The starting design was an antibody Fv modelled against a bacterial valyl-tRNA synthetase tRNA-binding arm domain-containing protein, of which the sequence here may be a single domain.

Target: MKPEIKIANVDGKKALVVNGRSLLNKQQVTDQIAALNERMTKQLPAAKAKLNAKDLLAQAEANIDRQIAQAAEVKTELEAVVSQLD

Starting design: VH: EVQLVESGGGLVKPGGSLKLSCAASGFPFSSYDMSWVRQTPEKRLELVAHIDPNGILTYYPDTVKGRFTISRDNAKNTLYLQMSSLKSEDTAMYYCTRDDLFWLIFDYWGQGTTLTVSS VL: DIVMTQSHKFMSTSVGDRVSITCKASQDVDDYLAWYQQRPGQSPKLLIYSTDFIDTGVPDRFTGSGSGTDFTFTISSVQAEDLAVYYCQQSYTLPYTFGGGTKLEIK

Co-folded model of the target and the binder:
Amino acid sequence: MKPEIKIANVDGKKALVVNGRSLLNKQQVTDQIAALNERMTKQLPAAKAKLNAKDLLAQAEANIDRQIAQAAEVKTELEAVVSQLD
Amino acid sequence: EVQLVESGGGLVKPGGSLKLSCAASGFPFSSYDMSWVRQTPEKRLELVAHIDPNGILTYYPDTVKGRFTISRDNAKNTLYLQMSSLKSEDTAMYYCTRDDLFWLIFDYWGQGTTLTVSS
Amino acid sequence: DIVMTQSHKFMSTSVGDRVSITCKASQDVDDYLAWYQQRPGQSPKLLIYSTDFIDTGVPDRFTGSGSGTDFTFTISSVQAEDLAVYYCQQSYTLPYTFGGGTKLEIK
Repeated sequence: MKPEIKIANVDGKKALVVNGRSLLNKQQVTDQIAALNERMTKQLPAAKAKLNAKDLLAQAEANIDRQIAQAAEVKTELEAVVSQLD
Repeated sequence: EVQLVESGGGLVKPGGSLKLSCAASGFPFSSYDMSWVRQTPEKRLELVAHIDPNGILTYYPDTVKGRFTISRDNAKNTLYLQMSSLKSEDTAMYYCTRDDLFWLIFDYWGQGTTLTVSS
Repeated sequence: DIVMTQSHKFMSTSVGDRVSITCKASQDVDDYLAWYQQRPGQSPKLLIYSTDFIDTGVPDRFTGSGSGTDFTFTISSVQAEDLAVYYCQQSYTLPYTFGGGTKLEIK
């Protein structure tokens, strides 16, 4: 699942439109980048360290690794456009 | 610790009005989409309003469009739902939610506040 | 509107059993499906998003699977605290809609 991102002009300022339903300015995108980084580097690794699924441990670890990879992809897309926003 | 605390529920007669509030803390409120989701006495869940971080883009399902207004005050970290022309079918527990716009999910929910619309 | 159907309103199980709850969408929702748990007297809590991503802090006995229109939520070994109503929710198109819920009762 990948979000759709567009740059739009709102009152003479460039903003980000996400999935056609959310509008974010530069500071709001910066806050979302920080939240994704926290999720990738702290929250998901901590969840991975707590896994206790004996027979399915590798599958559960791979699930969390896929979540980290998806968060990284979204973060990279936001970082690529944040300097263009007002 | 993300916290969402709803208030303002009560008993209202049909045709009446009521305004709900949701106090948010533990996250940068002004950077998040927010919603109101209600749970009917039959335990069905329904999205009733959605608002973007700036209050520019809003969404209402047809069942409440024109009667309900979502708003936010980012300086006070507060989400609002103004309800008017209330009907008995609006009787529900109303939840405030923080929305993850990338995965389109309700990732945190408040404790809820109850609206009863009855003669 | 996309109608989400959970065909079983109630399911009864015992601690240690494997249980699966199904959800069917009236049209293709891709992988845009979440599962929520609501314990008695509590608010809904997100468990699973994007069909099979287990949210942080959620026990790994909870899993999700499916695609398109047919989705399954599974508890591999039921615990007493899993007594709750479980809801599916699509986020493919507005309005985002929920299934009717499945109440899991623990013998």

Binder residues carry the prefix H: or L: for the heavy or light chain, and target residues have no prefix. Numbering is sequential along each chain and follows no antibody scheme. All structures and outcomes were computed, with the effect of each replacement inferred from a modelled interface and never measured.

CDR-H3 sat in the middle of the site, with H:Phe102 and H:Trp103 against a largely nonpolar patch where the target's strands met its helices. CDR-H1 lay along the helix bearing Gln28, Asp31 and Gln32, and CDR-H2 met the strand around Ser22. CDR-L2 and the neighbouring framework ran along the helices bearing Arg39, Arg66 and Gln67, while CDR-L1 touched Met1 and CDR-L3 reached Arg21.

The predicted outcome of H:N54D with L:Y96E for engagement of the target was no change. In CDR-H2, H:Asp54 kept the hydrogen bond to Gln28 but lost the one to the Leu23 backbone, plausibly because aspartate lacks asparagine's amide donor. In CDR-L3, L:Glu96 formed a salt bridge with Arg21 in place of the tyrosine's hydrogen bond and packing. Gains and losses may have cancelled, and the starting design remained the running best.

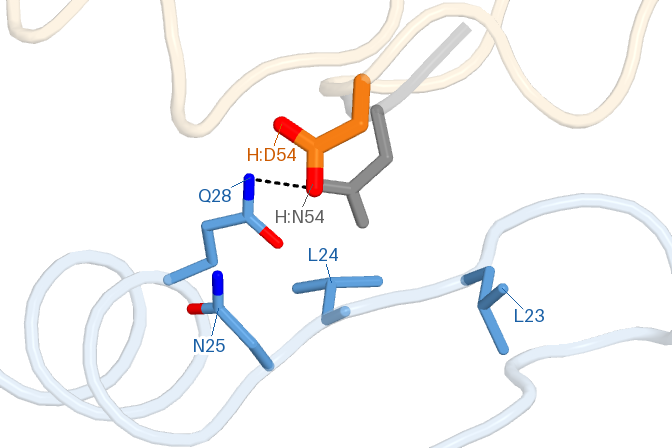
H:N54D near Leu23, Leu24, Asn25 and Gln28, with the old side chain in gray, the new one in orange and target residues in blue. These views use one predicted model apiece and draw its polar contacts as dashes; only those that persist from model to model count as bonds in the text.

Variant L:Y49L was predicted to bind more loosely than the running best. The framework residue L:Tyr49 had hydrogen-bonded to Arg39 and Gln67 and packed against Gln67. Leucine is shorter and has no hydroxyl to make those bonds. The variant could not be placed on the target with confidence, so its contacts were unknown, and the tyrosine stayed.

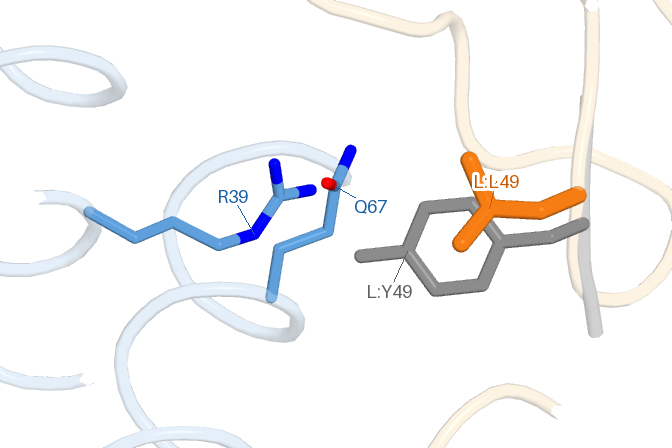
L:Y49L beside Arg39 and Gln67.

Against the running best, H:L101I with H:I105R was predicted to be stronger. Both positions lie in CDR-H3. H:Ile101 kept the packing on Val18 and Ser22 and the backbone hydrogen bond to Asn19, and touched Arg21 instead of Leu24. Nearby, H:Phe102 gained a backbone hydrogen bond to Asn19 and H:Trp103 reached Val74, suggesting a better-seated loop. H:Ile105 had made no lasting contact, and the arginine replacing it sat close to Arg39, a pairing of like charges that does not explain a gain. Neither replacement was tested alone, and both were carried forward.

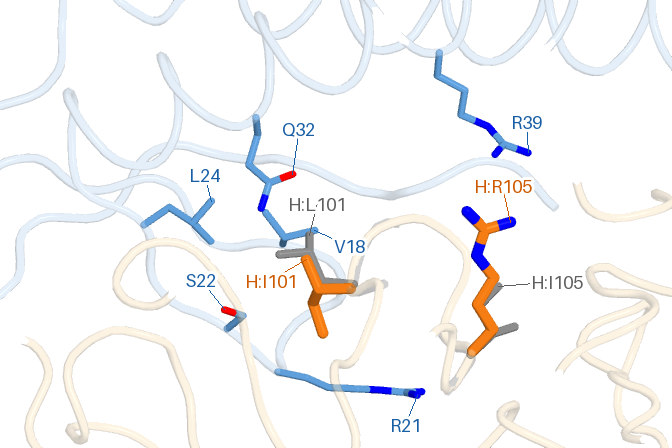
H:L101I and H:I105R with Val18, Arg21, Ser22, Leu24, Gln32 and Arg39.

The predicted outcome of H:N54Q with H:F102N was a large loss, and the pair was dropped. H:Asn54 had bonded to Gln28 and the Leu23 backbone, while H:Phe102 had packed among Pro3, Val18, Gln32, Val74 and Leu78. The variant had no reliable placement on the target. A small polar amide seems a poor substitute for a ring in such nonpolar surroundings, but the extra length of glutamine at H:54 could also have contributed.

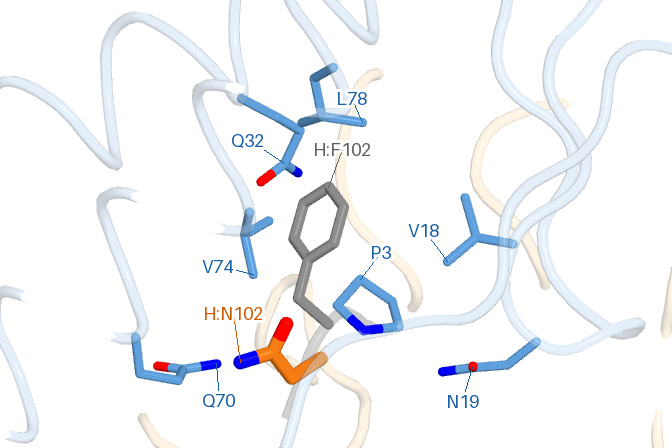
H:F102N among Pro3, Val18, Asn19, Gln32, Val74 and Leu78.

Variant H:Y32W was modelled as likely tighter than the running best and took its place. This CDR-H1 position packed on Gln32 both before and after. The broader indole may have covered the glutamine more fully, although the contacts alone did not explain the gain. Indeed, H:Ile101 lost its contact with Arg21, and L:Asp55 lost its salt bridge with Arg39.

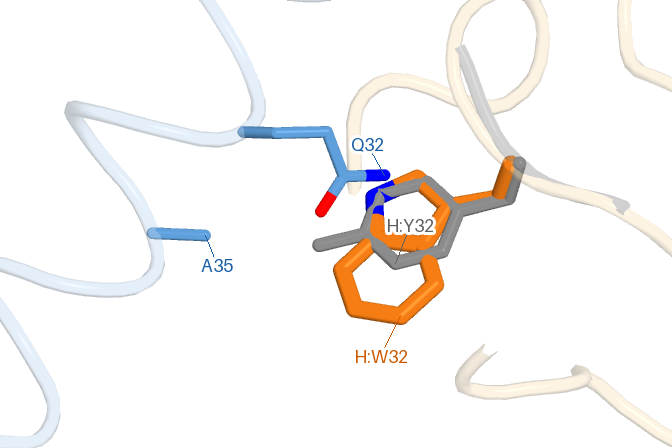
H:Y32W beside Gln32 and Ala35.

Compared with the running best, H:I56S with L:T56A was computed to be stronger, and both were kept. H:Ile56 in CDR-H2 had packed on Leu23, which serine only grazed. L:Thr56 in CDR-L2 had packed on Gln43 and Leu44, and alanine retained only Gln43. Both positions thus gave up contact, but H:Pro53 began to pack on Leu24 and Gln28. Smaller side chains may have let CDR-H2 settle closer, though the effect could not be assigned to either replacement.

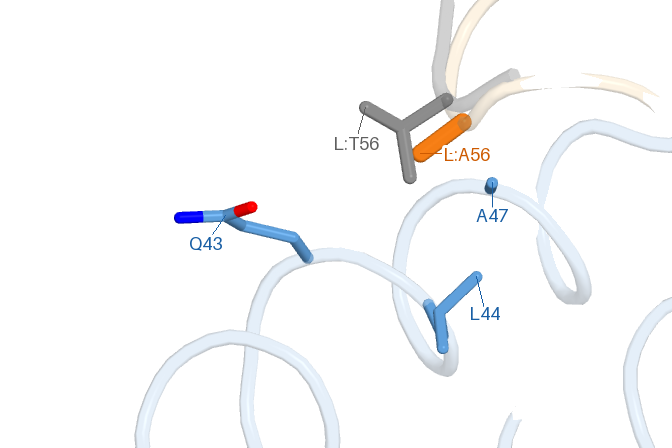
L:T56A near Gln43, Leu44 and Ala47.

The predicted outcome of L:L94Q for engagement of the target was no appreciable change. L:Leu94 in CDR-L3 had packed on Arg21, whereas glutamine made no consistent contact. That packing apparently contributed little, and the running best kept its leucine.

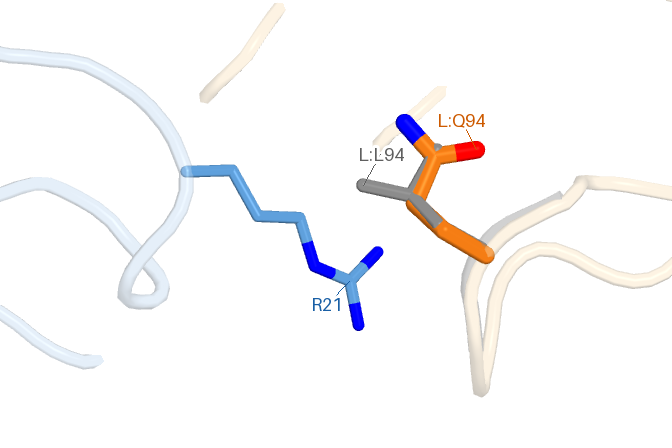
L:L94Q beside Arg21.

Variant L:L94Q with L:Y96E was predicted to be about on par with the running best and was not adopted. This time L:Gln94 did pack on Arg21, and L:Glu96 again traded the tyrosine's hydrogen bond and packing for a salt bridge. Arg21 seemed to accept either an aromatic or an acidic partner, perhaps because the cost of stripping water from the charges offset their attraction.

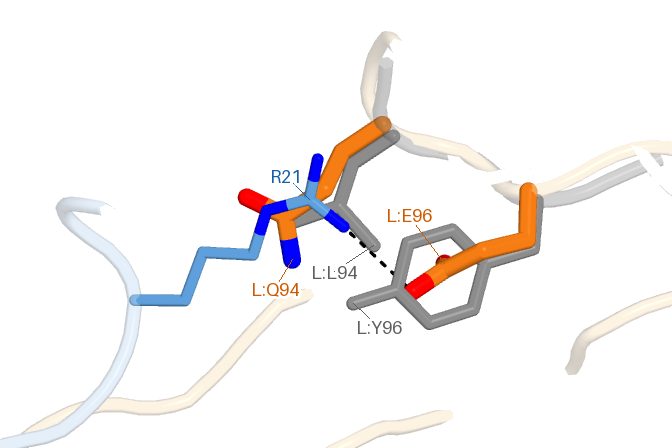
L:Y96E and L:L94Q around Arg21.

Against the running best, H:W32Y with H:N54D was predicted to be weaker and was set aside. H:Tyr32 still packed on Gln32 and H:Asp54 still bonded to Gln28, but H:Pro53 lost its packing on Leu24. The result agreed with the earlier advantage of tryptophan over tyrosine, although a cost from the aspartate could not be excluded.

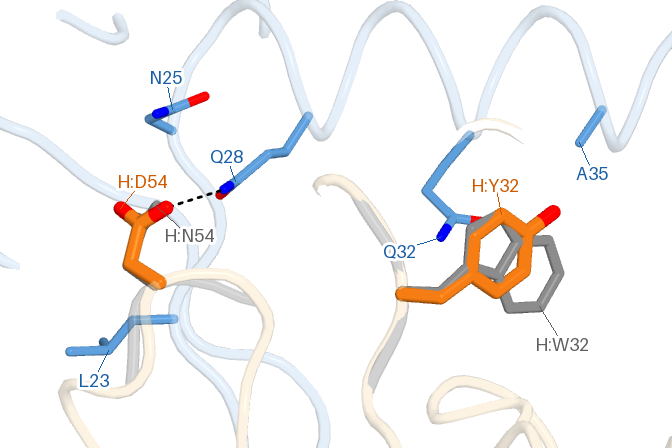
H:N54D and H:W32Y with Leu23, Asn25, Gln28, Gln32 and Ala35.

The computed outcome of L:P95Q was essentially no change. Neither proline nor glutamine at this CDR-L3 position held a contact with the target. The neighbouring L:Tyr96 stopped packing on Arg21 at no evident cost, another sign that this edge of the site was tolerant. The proline was retained.

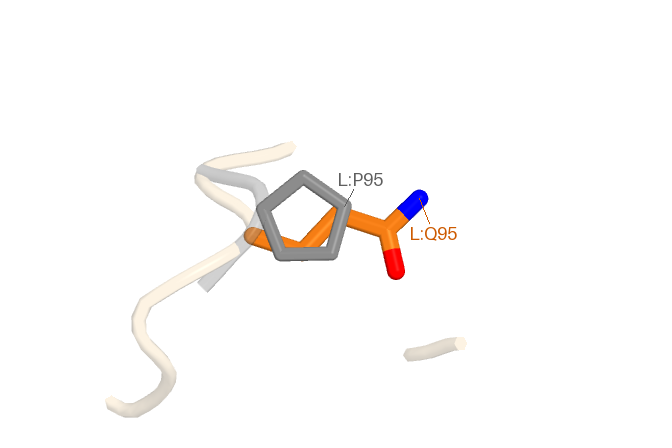
L:P95Q, with no target residue close enough to be drawn.

Variant L:F53Y was modelled as likely looser than the running best. L:Phe53 in CDR-L2 had lain against Arg66, Gln67 and Gln70, and tyrosine kept the glutamines but lost Arg66. H:Pro53 also came off Leu24, and the return of the salt bridge between L:Asp55 and Arg39 did not compensate. The added hydroxyl found no hydrogen bond on the target and may have shifted the ring, so phenylalanine stayed.

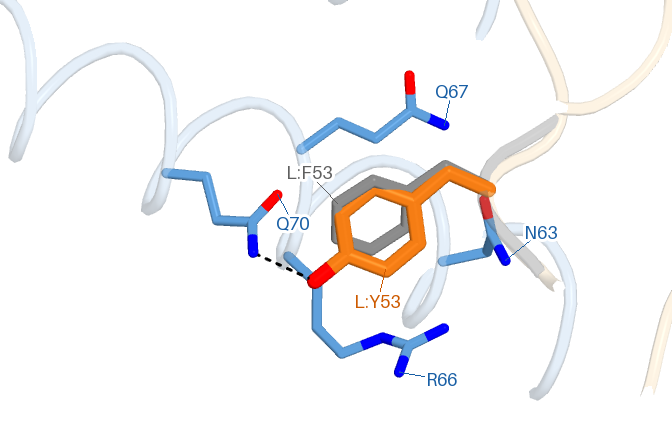
L:F53Y against Asn63, Arg66, Gln67 and Gln70.

Compared with the running best, H:F102A was predicted to be far weaker and was discarded. The ring's packing on Pro3, Val18, Gln32, Val74 and Leu78 disappeared, along with the backbone hydrogen bond to Asn19. Alanine merely brushed Met1, Pro3 and Asn19. H:Trp103 left Pro3 and bonded to the Met1 backbone. As a lone replacement, this was the clearest evidence that H:Phe102 anchored the modelled interface, probably by filling a hydrophobic pocket.

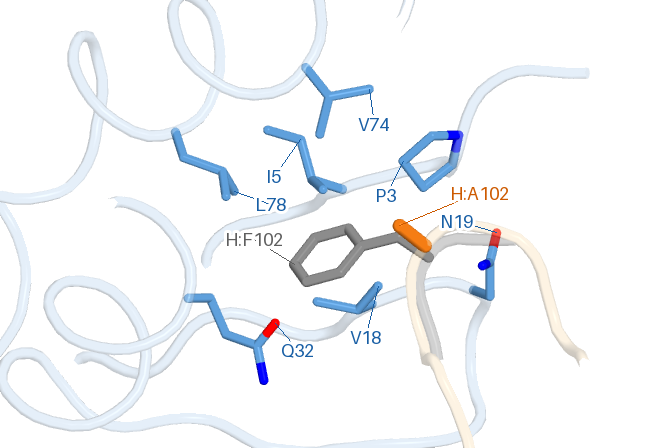
H:F102A among Pro3, Ile5, Val18, Asn19, Gln32, Val74 and Leu78.

The predicted outcome of L:D31T with L:F53W for engagement of the target was a loss, and neither was kept. In the running best, L:Asp31 of CDR-L1 packed on Met1 and hydrogen-bonded to its backbone, while threonine hardly reached it. L:Trp53, like tyrosine before it, held Gln67 and Gln70 but lost Arg66, and the salt bridge from L:Asp52 to Arg66 broke as well. Rings larger than phenylalanine seemed to fit poorly here, though the loss at Met1 may have shared the responsibility.

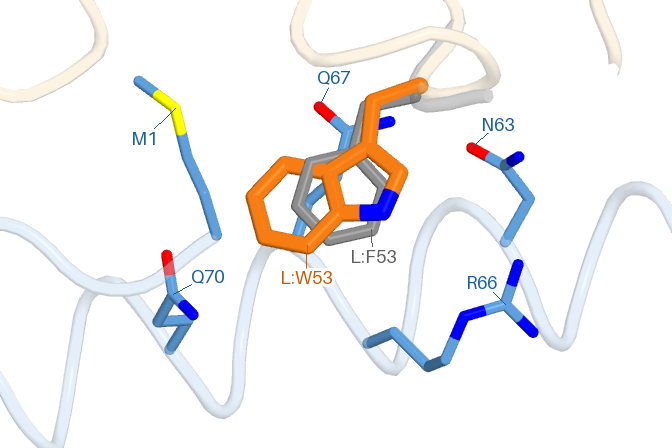
L:F53W with Met1, Asn63, Arg66, Gln67 and Gln70.

Variant L:S50I with L:D52R was predicted to bind more loosely than the running best and was dropped. Both positions lie in CDR-L2. L:Ile50 packed on Met1, which serine had only skimmed. L:Arg52 kept the backbone hydrogen bond to Asn63 but lost the salt bridge with Arg66. Reversing the charge beside a target arginine was the more plausible cause, although the two replacements were not separated.

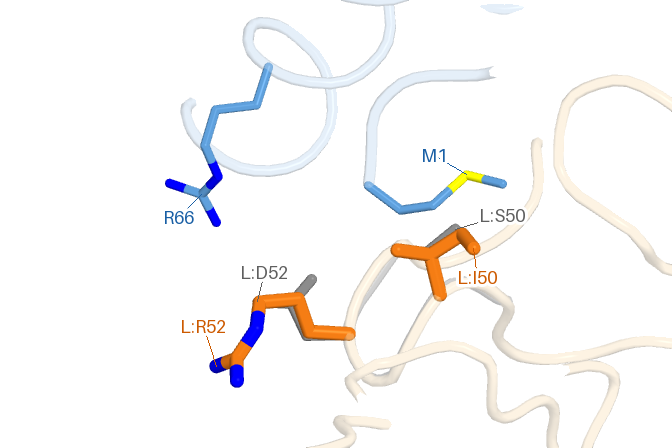
L:D52R and L:S50I with Met1 and Arg66.

Against the running best, H:W32N with L:S50N was computed to be weaker and was not carried forward. H:Asn32 made only glancing contact with Gln32, where tryptophan had packed, and L:Asn50 was just within reach of Met1 and Gln70. CDR-H3 picked up some packing, but CDR-H2 lost the contacts of H:Pro53 with Leu24 and Gln28 and of H:Leu57 with Leu23. A large ring at H:32 may have helped to seat the adjacent loops, but its part was not isolated here.

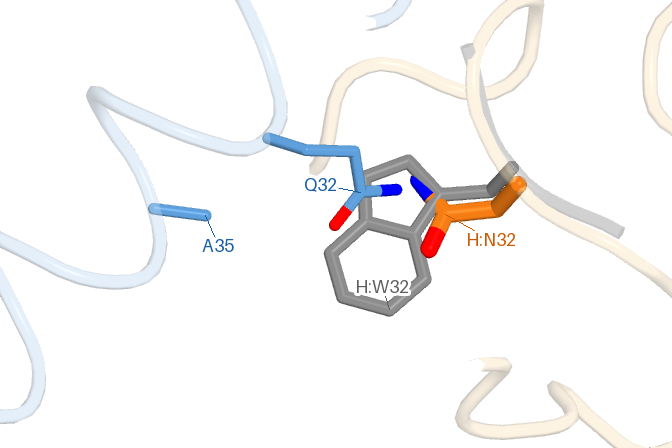
H:W32N beside Gln32 and Ala35.

The predicted outcome of H:W32Y with H:F102L was a loss, leaving the running best unchanged. H:Tyr32 only grazed Gln32 and Ala35. H:Leu102 packed on Pro3, Leu36 and Val74, but gave up Val18, Gln32, Leu78 and the backbone bond to Asn19. The drop was smaller than with alanine, consistent with leucine partly filling the pocket. Since tyrosine at H:32 had already fared worse than tryptophan, the leucine's own cost was uncertain.

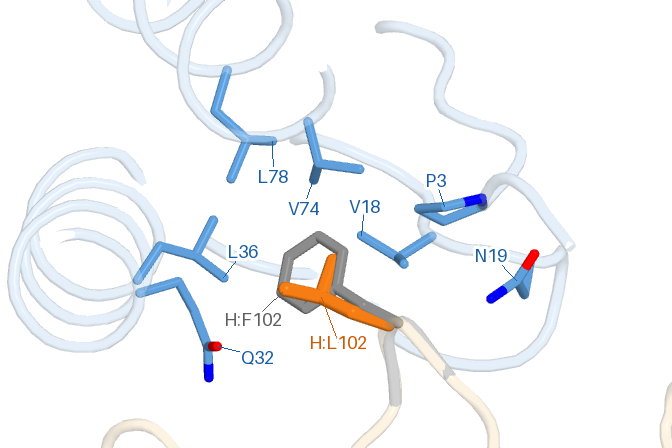
H:F102L among Pro3, Val18, Asn19, Gln32, Leu36, Val74 and Leu78.

Variant L:Y49P was modelled as far looser than the running best and was discarded. Proline held no contact with the target, forfeiting the tyrosine's hydrogen bonds to Arg39 and Gln67 and its packing on Gln67. Heavy-chain contacts also shifted, with H:Pro53 leaving Leu24 and Gln28. Both leucine and proline had removed the phenol ring, and proline may additionally have strained the backbone leading into CDR-L2.

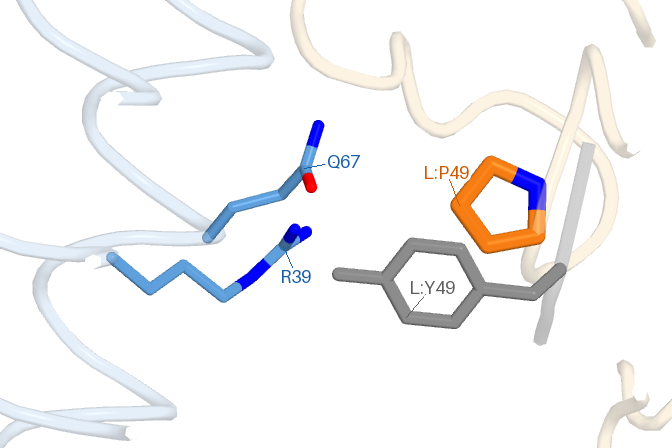
L:Y49P beside Arg39 and Gln67.

The best design overall carried H:Y32W, H:I56S, H:L101I, H:I105R and L:T56A. It was predicted to engage the target far better than the starting design, and its interface was modelled with confidence.

Final design: VH: EVQLVESGGGLVKPGGSLKLSCAASGFPFSSWDMSWVRQTPEKRLELVAHIDPNGSLTYYPDTVKGRFTISRDNAKNTLYLQMSSLKSEDTAMYYCTRDDIFWLRFDYWGQGTTLTVSS VL: DIVMTQSHKFMSTSVGDRVSITCKASQDVDDYLAWYQQRPGQSPKLLIYSTDFIDAGVPDRFTGSGSGTDFTFTISSVQAEDLAVYYCQQSYTLPYTFGGGTKLEIK

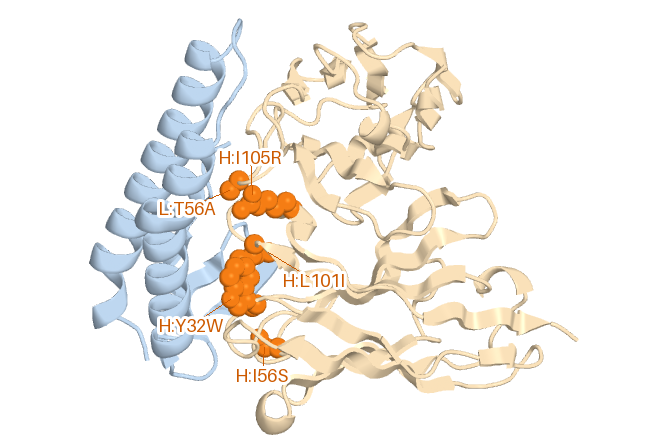
The whole final complex, with the target in pale blue, the binder in pale orange and side chains that differ from the start as orange spheres.

Taken together, the predictions favored a large hydrophobic ring at H:102, with phenylalanine filling the pocket of Pro3, Val18, Val74 and Leu78 and the untested H:Trp103 packed alongside. They favored tyrosine at L:49 to bond with Arg39 and Gln67, phenylalanine at L:53 to lie against Arg66, Gln67 and Gln70, and tryptophan at H:32 over Gln32. An acid at L:52 facing Arg66 also appeared useful, on evidence from a paired replacement. Isoleucine at H:101 with arginine at H:105, and small side chains at H:56 and L:56, were favored only as pairs. Positions L:94 to L:96 tolerated the replacements tried, and a salt bridge to Arg21 brought no evident gain. The predictions argued against small or polar residues at H:102, losing the tyrosine at L:49, enlarging the ring at L:53 or shrinking the one at H:32, and, less certainly, placing a positive charge at L:52.